Changing a nanobody against an acyl carrier protein

A methionine juts from a helix in the middle of this binding site, with leucines and phenylalanines nearby and a glutamate and a lysine to one side. It belongs to the target, an acyl carrier protein from Flavobacteriaceae. The binder is a nanobody of 126 residues. Every complex described here is a computed model, and every outcome is a prediction rather than a measurement.

Target: MDYIKKTIKDFFYEFIEDIELGDEEDYFESGIVNSLFAMQLVLFIEKTFKLQLTGEDLDIKKMNTINAVVELVNKKLEKVGQE

Starting binder: QVQLVESGGGPVEAGGSLRLSCAASGRTDRIIALAWFRQAPGKEREFLSVLLLRIDLVSIADSVKGRFTMSRDPAKITVYLQMNGLKPEDTAVYYCAAKRDYRGYDLEDPRNYDDWGQGTQVTVSS

Modelled complex:
């Protein structure tokens, strides 16, 4: 399991007890997490990966699964390296 | 250090409205989030709402959603809590809190906030 995915999953499991979450599972549709959790995830990502997320990045479709979040972080890190 | 000063509390009749203000001063450049909590007599502090300052994103607790809204003054580090349809159960001391570090990510947990105002009393009569 790659570092970014493991780091994100570890954060999720601090908030989601006794429930396994598939990497492609839409956790907003299932009701497992809410919009407040999304705010908490933004803070975690920004601090952990030294990134700044924008309102555009906060599209629920870009943050609705573990794999979507991993892709967002990878994409943002790729841009930091190019600048 | 951040100083937080709440205002706008007071007595109000059931069904009425109040607008609370929280003015932040001091080292406000390090504020990550500003939140509203309340504490009724004999109860623990209850999370009401939070604003992330950099991206201007707000979340409201389900218990007051539809009645309470949070906003900010774009020119200052001042946030507001608009309270409509007030009920006697809303009677409490209302607190503003500031988060300045990533000590914890649970935004509903008052222990993760660094600075607190003195509070403003809201009393809703029936």
């Amino acid at each position: 399991m790659d570092y970014i995915k493991k780091t994100i999953k570890d954060f999720f499991y601090e908030f989601i007890e006794d429930i396994e979450l598939g990497d492609e599972e839409d956790y907003f549709e299932s009701g497992i997490v809410n919009s407040l959790f999304a705010m908490q995830l933004v803070l975690f990502i920004e601090k952990t990966f030294k990134l700044q997320l924008t309102g555009e990045d906060l599209d629920i479709k870009k943050m609705n699964t573990i794999n979507a979040v991993v892709e967002l972080v990878n994409k943002k890190l790729e841009k930091v390296g190019q600048e | 250090q951040v100083q937080l000063v709440e205002s706008g509390g007071g007595p109000v009749e059931a069904g009425g409205s109040l607008r609370l203000s929280c003015a932040a001063s001091g080292r406000t450049d390090r504020i990550i989030a500003l939140a509203w909590f309340r504490q009724a007599p004999g109860k623990e502090r209850e999370f009401l709402s939070v604003l992330l300052l950099r991206i201007d994103l707000v979340s409201i607790a389900d218990s007051v959603k539809g009645r309470f809204t949070m906003s900010r003054d774009p020119a200052k580090i001042t946030v507001y809590l608009q309270m409509n349809g007030l009920k006697p159960e809303d009677t409490a001391v209302y607190y503003c809190a500031a988060k300045r570090d990533y000590r914890g990510y649970d935004l509903e947990d008052p222990r993760n906030y660094d600075d607190w105002g003195q509070g403003t009393q809201v009393t809703v009569s029936s």

Residues are numbered sequentially along each chain, without an antibody numbering scheme. At the start, the binder's CDR2 loop covers that methionine, M39, and reaches target E46 and L58. CDR3 lies across target L36, Q40, L43, F44 and K47, while binder F47, in the framework, also meets L36. Each round changes the template, meaning the best design so far, and is compared with it. Changes always name binder residues.

Do R54L and Y102D tend to improve or spoil predicted binding?

Result: They tend to spoil it badly, and the model cannot place the binder with confidence. In the template, R54 of CDR2 forms a salt bridge with target E46, lies against Q52 and hydrogen-bonds to the backbone of L53. Leucine can make neither polar link. In CDR3, aspartate replaces a ring that rests on target L43 and K47. Either loss could be responsible.

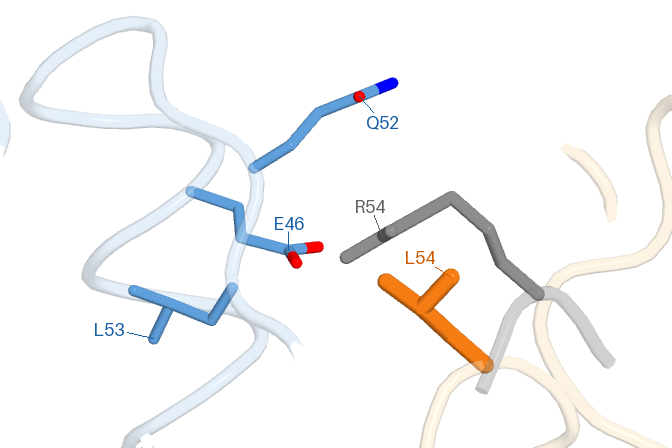
R54L beside target E46, Q52 and L53, with the old side chain gray, the new one orange and target residues blue. Each close-up shows one of several predicted models, with close polar atoms joined by dashes; some don't hold up in repeat predictions, and the text doesn't count them.

Do L52N and D106E do anything to modelled binding?

Result: Not really, they are neutral, so the template stays. Binder L52 in CDR2 sits against target M39 and L43, which the polar asparagine only grazes. In CDR3, D106 merely brushes target Q40, whereas the longer glutamate reaches F15. A loss and a gain may cancel, or both may be small.

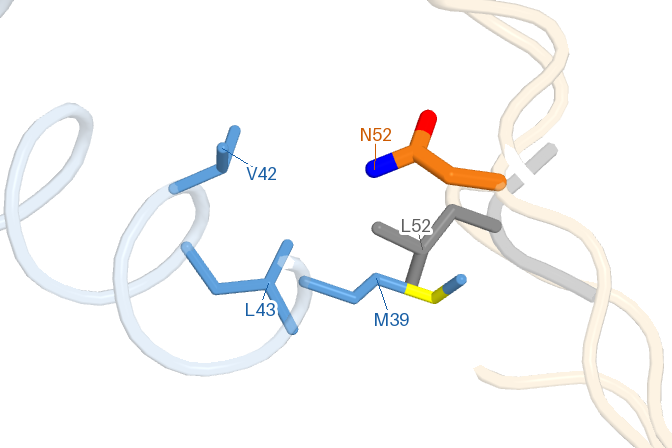
L52N with target M39, V42 and L43.

What happens to predicted binding when the binder carries I55L and L57M?

Result: It probably improves, and both changes enter the template. In CDR2, leucine at 55 keeps the isoleucine's contact with target L58 and adds T54. Methionine at 57 keeps target M39 and extends to V42 and L58. Fuller coverage of this largely nonpolar patch is a plausible reason, though neither change can be credited alone.

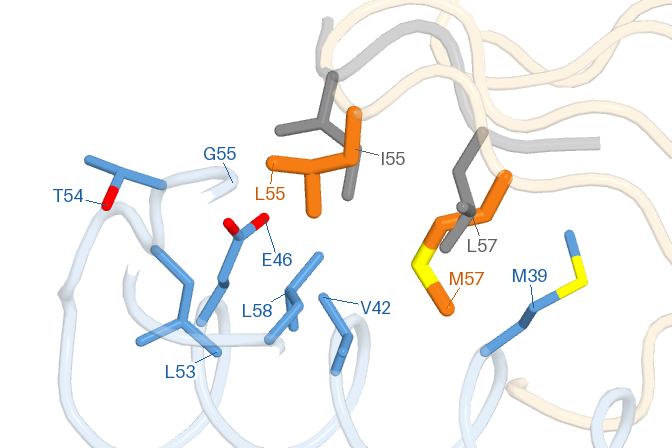
I55L and L57M among target M39, V42, T54, L58 and their neighbours.

Is the variant with I32V and E108Q predicted to bind more strongly than the template?

Result: No, it is equivalent and is not kept. Position 32 in CDR1 skims target L43 as either isoleucine or valine. Glutamine at 108 in CDR3 leans on target L36 just as glutamate does, so removing that charge brings no evident benefit.

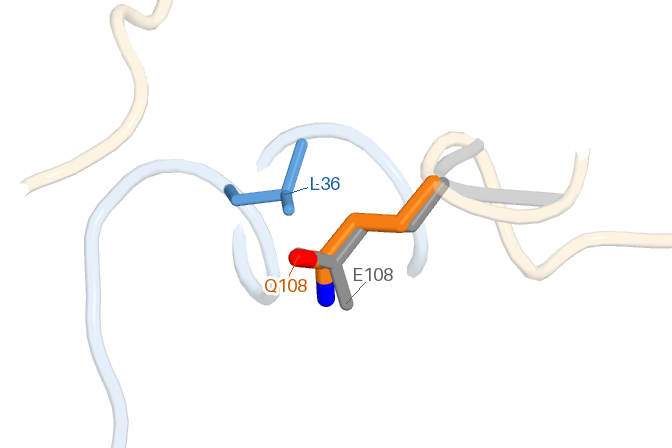
E108Q next to target L36.

Would you expect L52V and Y105R to improve or spoil binding?

Result: They are predicted to spoil it severely, leaving no reliable binding position. Binder Y105 in CDR3 nestles among target F11, L43, F44 and K47. Arginine would bring a positive charge into these hydrophobic surroundings, beside a lysine. Valine also shortens the side chain facing target M39 and L43, so the blame cannot be assigned.

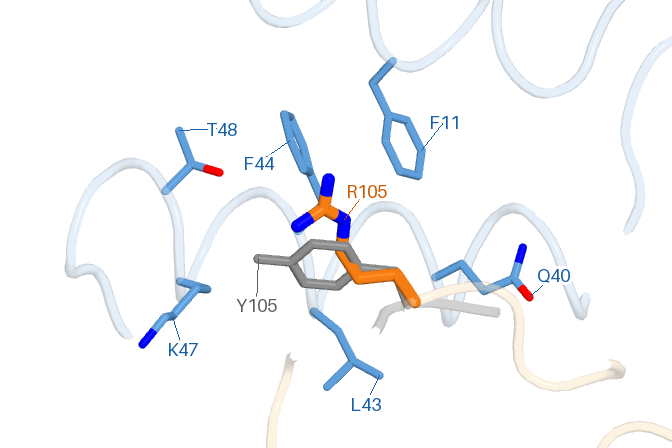
Y105R with target F11, L43, F44, K47 and nearby residues.

Do D101T and E108A affect computed binding at all?

Result: Yes, they strengthen it, and both are carried forward. Position 101 in CDR3 has no lasting target contact before or after. Alanine at 108 only brushes target L36 and Q40, where glutamate pressed on L36, and binder S59 now settles against target S35. Shedding negative charge near an acidic target might help, but the earlier variant with E108Q shows no gain, and the contacts offer no clear explanation.

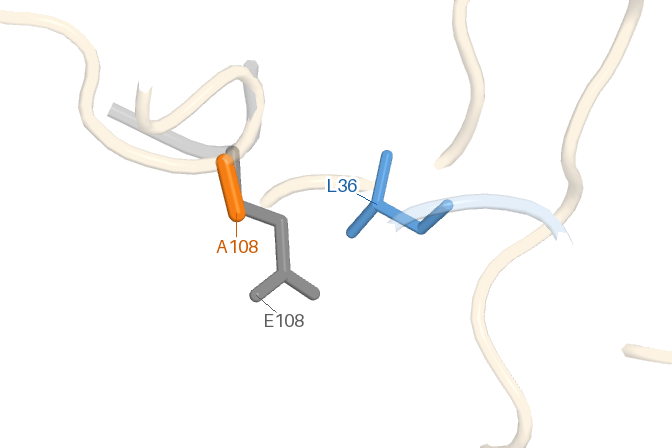
E108A next to target L36.

What happens to modelled binding with L52M and Y102G?

Result: It probably deteriorates sharply. Methionine at 52 holds on to target M39 but loses L43. Glycine at 102 removes the ring that covers target L43 and K47, leaving just a faint touch on K47, and may also loosen CDR3. Both changes thus withdraw from the same target leucine.

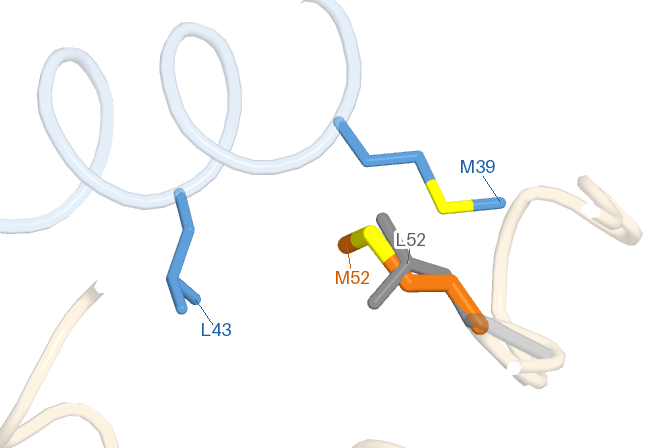
L52M with target M39 and L43.

Is the variant with I32F and R54K a stronger predicted binder than the template?

Result: No, it is weaker. In this template binder I32 rests on target L43, and phenylalanine does too. Lysine at 54 preserves the salt bridge to target E46 but gives up Q52 and the backbone hydrogen bond to L53. This suggests that arginine's broad, branched tip offers more than charge, although the bulkier ring at 32 may contribute.

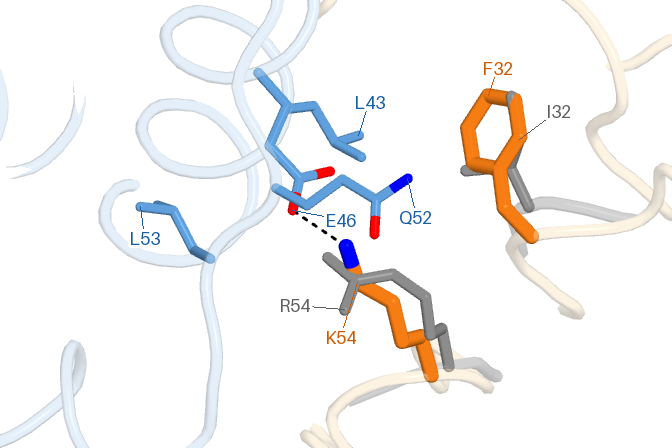
R54K and I32F with target L43, E46, Q52 and L53.

Do I32W and L107S tend to help or harm predicted binding?

Result: They tend to harm it greatly, and the modelled placement becomes uncertain. Binder L107 in CDR3 fits among target L36, M39, Q40 and L43, while its backbone hydrogen-bonds to Q40. A small, polar serine is unlikely to fill that space. Tryptophan at 32 may also be too large beside target L43.

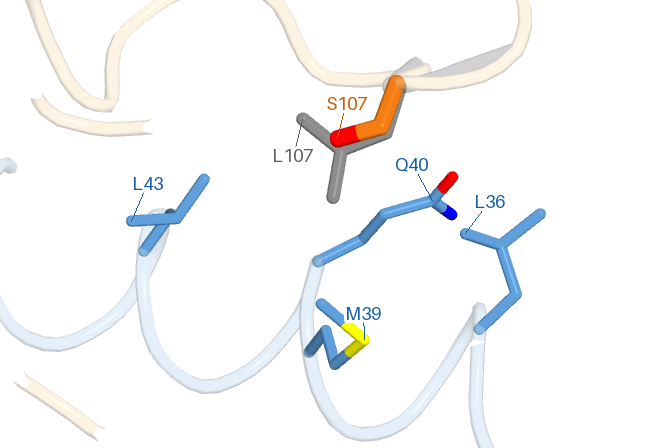
L107S, with the variant laid onto the earlier design's pose, near target L36, M39, Q40 and L43.

Do L52M and Y105L do anything to expected binding?

Result: Not really, and the template stands. This time methionine at 52 reaches both target M39 and L43. Leucine at 105 retains target L43 and F44 but lets go of F11 and K47, while binder M57 picks up target A38 and binder Y102 picks up E46. A ring at 105 therefore seems dispensable. Since L52M is tolerated here, Y102G becomes the likelier cause of their earlier joint loss.

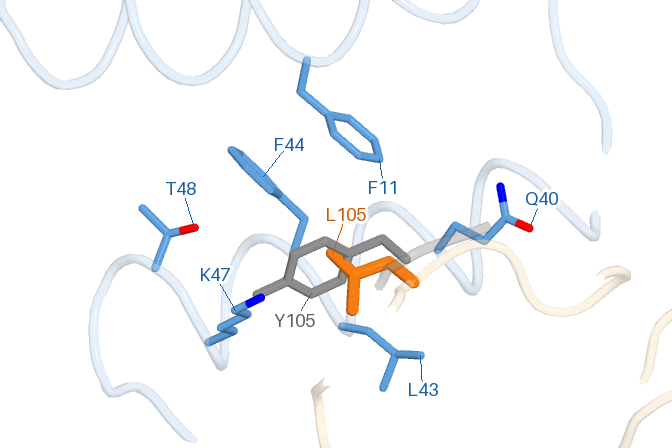
Y105L with target F11, L43, F44, K47 and nearby residues.

What happens to predicted binding when the binder carries M57L and Y105F?

Result: It probably stays level, and neither change is adopted. Phenylalanine at 105 meets target F11, L43, F44 and K47 as tyrosine does, so the hydroxyl appears to add little. Leucine at 57 keeps target L58 but loses M39, and binder S59 eases away from target S35, all without an evident cost.

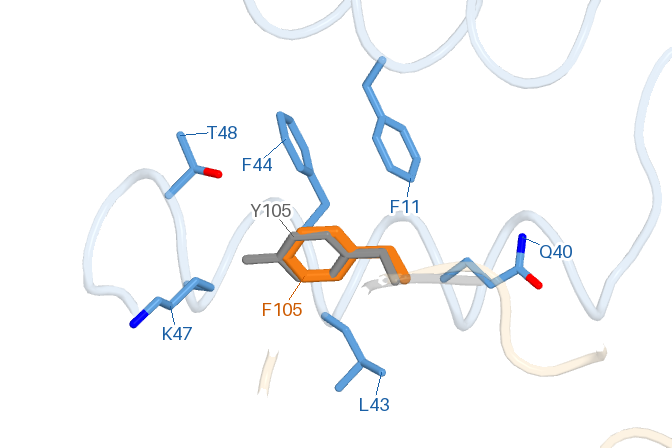
Y105F with target F11, L43, F44, K47 and nearby residues.

Should the variant with R54Y and S59G bind more strongly than the template?

Result: No, it is predicted to be far weaker. Tyrosine at 54 hydrogen-bonds to target E46, but the salt bridge and the links to Q52 and L53 are gone. Binder S59 in CDR2 hydrogen-bonds to target S35 and the backbone of L36, whereas glycine has no hydroxyl and only skims that area. The loop seems to lose polar anchors on both sides of the site.

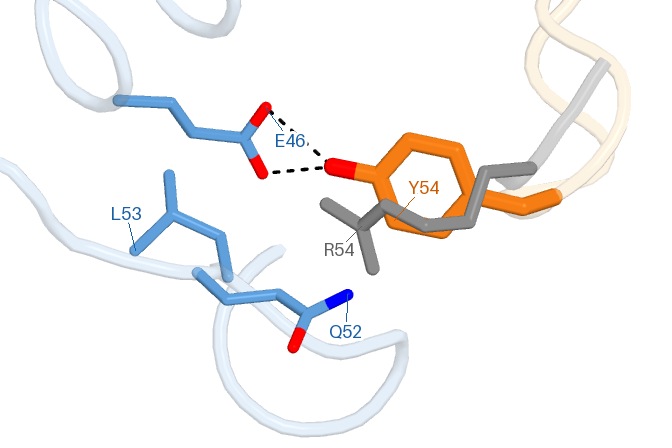
R54Y with target E46, Q52 and L53.

Do V58T and Y105F tend to improve or spoil modelled binding?

Result: They seem to do neither, so the template remains. Binder position 58 in CDR2 hardly reaches target M39 as valine or as the similarly shaped threonine. Phenylalanine at 105 again reproduces the tyrosine's contacts, supporting the idea that hydrophobic bulk is what counts there.

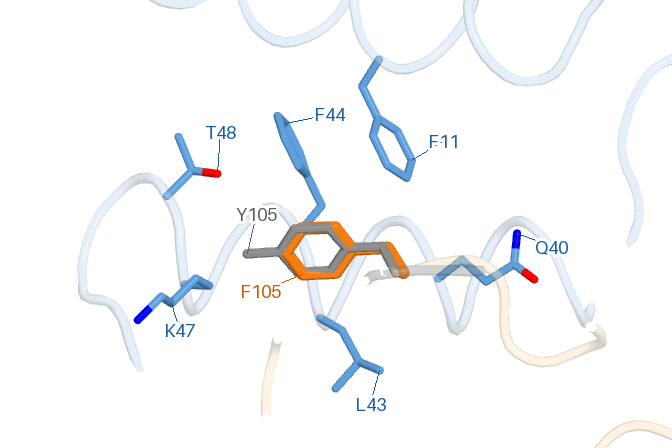
Y105F beside target F11, L43, F44, K47 and their neighbours.

Do L55E and D56G make any difference to predicted binding?

Result: Yes, they strengthen it, and both join the template. Glutamate at 55 keeps target L58, loses T54 and lies close to target E46, where like charges should repel. Position 56 makes no persistent contact as either residue. Binder M57 regains target V42, while binder S59 lies less snugly on target S35. These contacts do not readily explain the gain, though glycine may let CDR2 turn more comfortably.

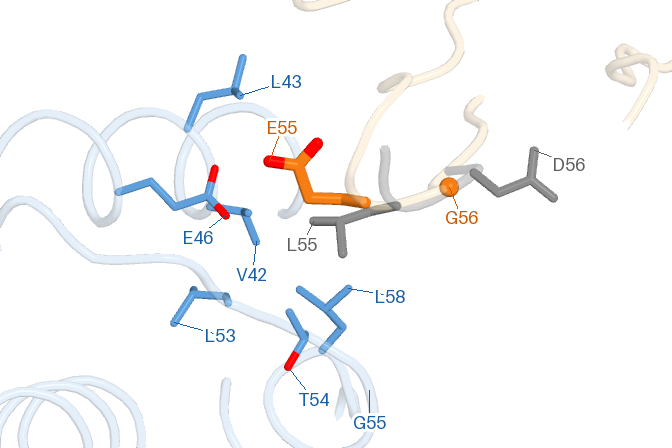
L55E and D56G near target V42, E46, T54, L58 and surrounding residues.

What happens to computed binding with L51K and L52A?

Result: It probably deteriorates a great deal, and no dependable complex emerges. Alanine removes most of the side chain that meets target M39 and L43. Binder L51 in CDR2 has only glancing contact with target M39, so lysine there may act by disturbing the nanobody's own packing. The two effects cannot be separated.

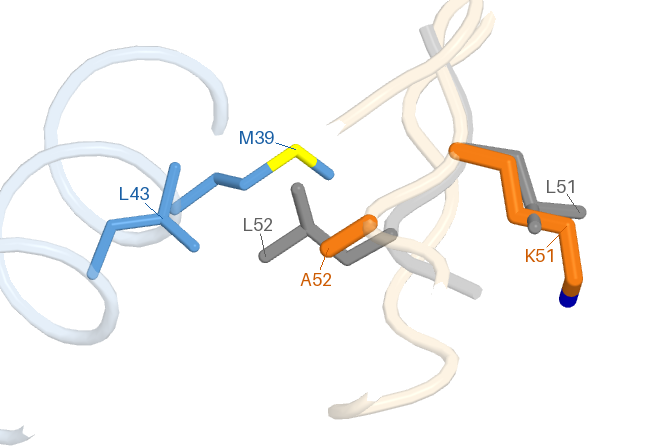
L52A and L51K with target M39 and L43.

Is the variant with V50D and V58I a stronger modelled binder than the template?

Result: No, it is much weaker, and it sits differently on the target. Binder V50 in CDR2 lies against target M39, but neither new residue holds a target contact. Burying an aspartate against methionine would be costly, making V50D a likelier cause than the modest change at peripheral position 58.

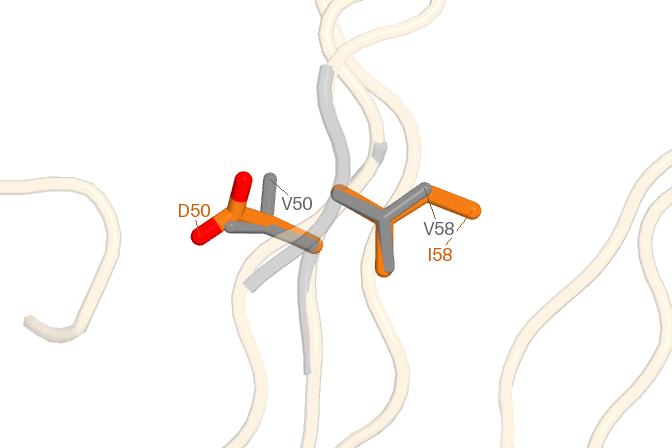
V50D and V58I, with the old binder laid onto the new pose and no target residue close enough to be drawn.

Would you expect E55D and L107V to improve or spoil binding?

Result: They are predicted to spoil it badly. Aspartate at 55 keeps target L58 and is no longer close to E46. Valine at 107 retains target L36 and Q40, including the backbone hydrogen bond, but falls short of M39 and L43. Binder I32 also leaves target L43, and binder R54 trades its bond to the target's L53 backbone for one to Q52. A new hydrogen bond from binder Y102 to target E46 does not appear to make up for the lost packing.

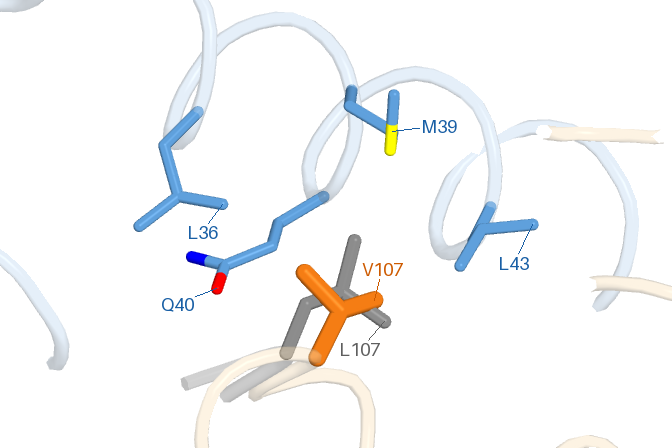
L107V with target L36, M39, Q40 and L43.

Do V50I and L107V do anything to predicted binding?

Result: Yes, they weaken it greatly. Isoleucine at 50 meets target M39 as valine does, but valine at 107 again misses target M39 and L43, and binder I32 again loses L43. Binder S59 gains target M39 and binder Y102 gains E46, without rescuing the design. The same loss alongside different partner changes points to L107V as the probable cause.

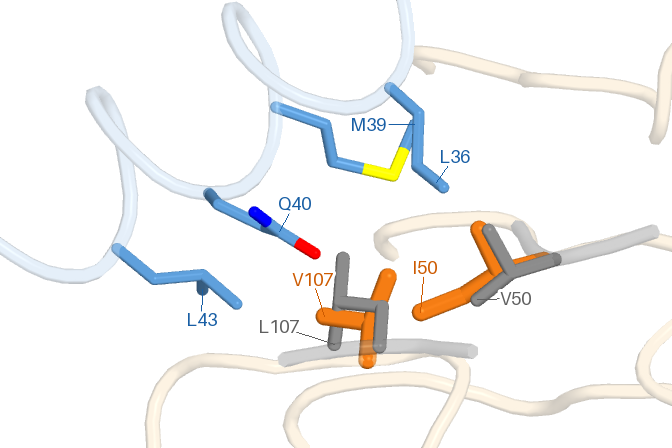
L107V and V50I with target L36, M39, Q40 and L43.

What happens to modelled binding when the binder carries R54Y and V58Y?

Result: It probably deteriorates. Tyrosine at 54 lies against target Q52 and hydrogen-bonds to it, but forfeits the E46 salt bridge and the L53 backbone bond. Tyrosine at 58 only grazes target M39, as valine does, so losing the arginine is the more likely explanation.

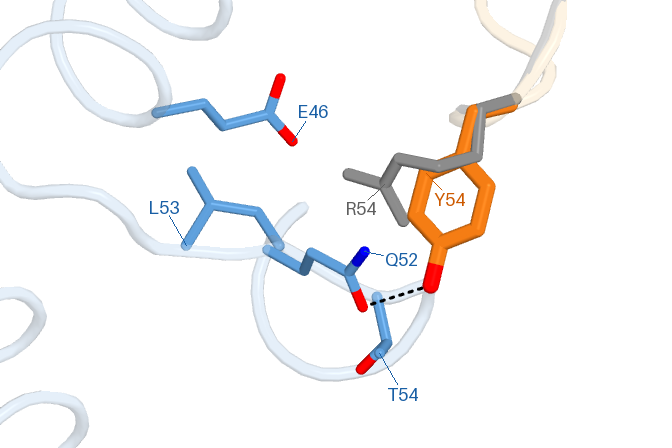
R54Y with target E46, Q52, L53 and T54.

The best design overall is the template formed by L55E and D56G. Relative to the start it carries I55E, D56G, L57M, D101T and E108A. It is predicted to bind far better, and its interface is modelled with confidence.

Final binder: QVQLVESGGGPVEAGGSLRLSCAASGRTDRIIALAWFRQAPGKEREFLSVLLLREGMVSIADSVKGRFTMSRDPAKITVYLQMNGLKPEDTAVYYCAAKRTYRGYDLADPRNYDDWGQGTQVTVSS

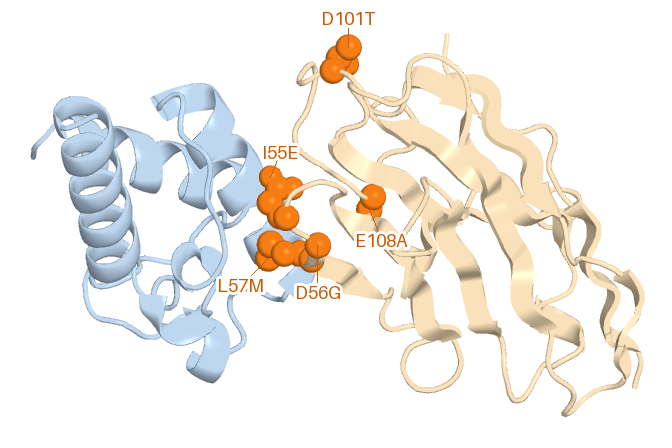
The whole final complex, with the target pale blue, the binder pale orange and side chains that differ from the start as orange spheres.

The predictions favor a binder that covers the target's hydrophobic L36, M39 and L43. Binder L107 reaches all of them and bonds to target Q40 through its backbone, and every variant with something shorter there fares much worse. Around it, the models favor F47 against target L36, a nonpolar residue at 50 against M39, and methionine or leucine at 57. Position 105 suits tyrosine, phenylalanine or leucine against target L43 and F44. Position 52 accepts leucine, methionine and even asparagine, while the variants with valine or alanine there do poorly.

At the rim, the predictions favor binder R54 for target E46 and the L53 backbone, Y102 against target K47, and S59 for its hydrogen bond to target S35. They also favor E55 with G56 and T101 with A108, for reasons that remain unclear. Because changes come in pairs, individual roles are inferences. On that basis, the things to avoid are replacing R54, shrinking L107, stripping the side chain from 59 or 102, and putting charge at 50, 51, 102 or 105.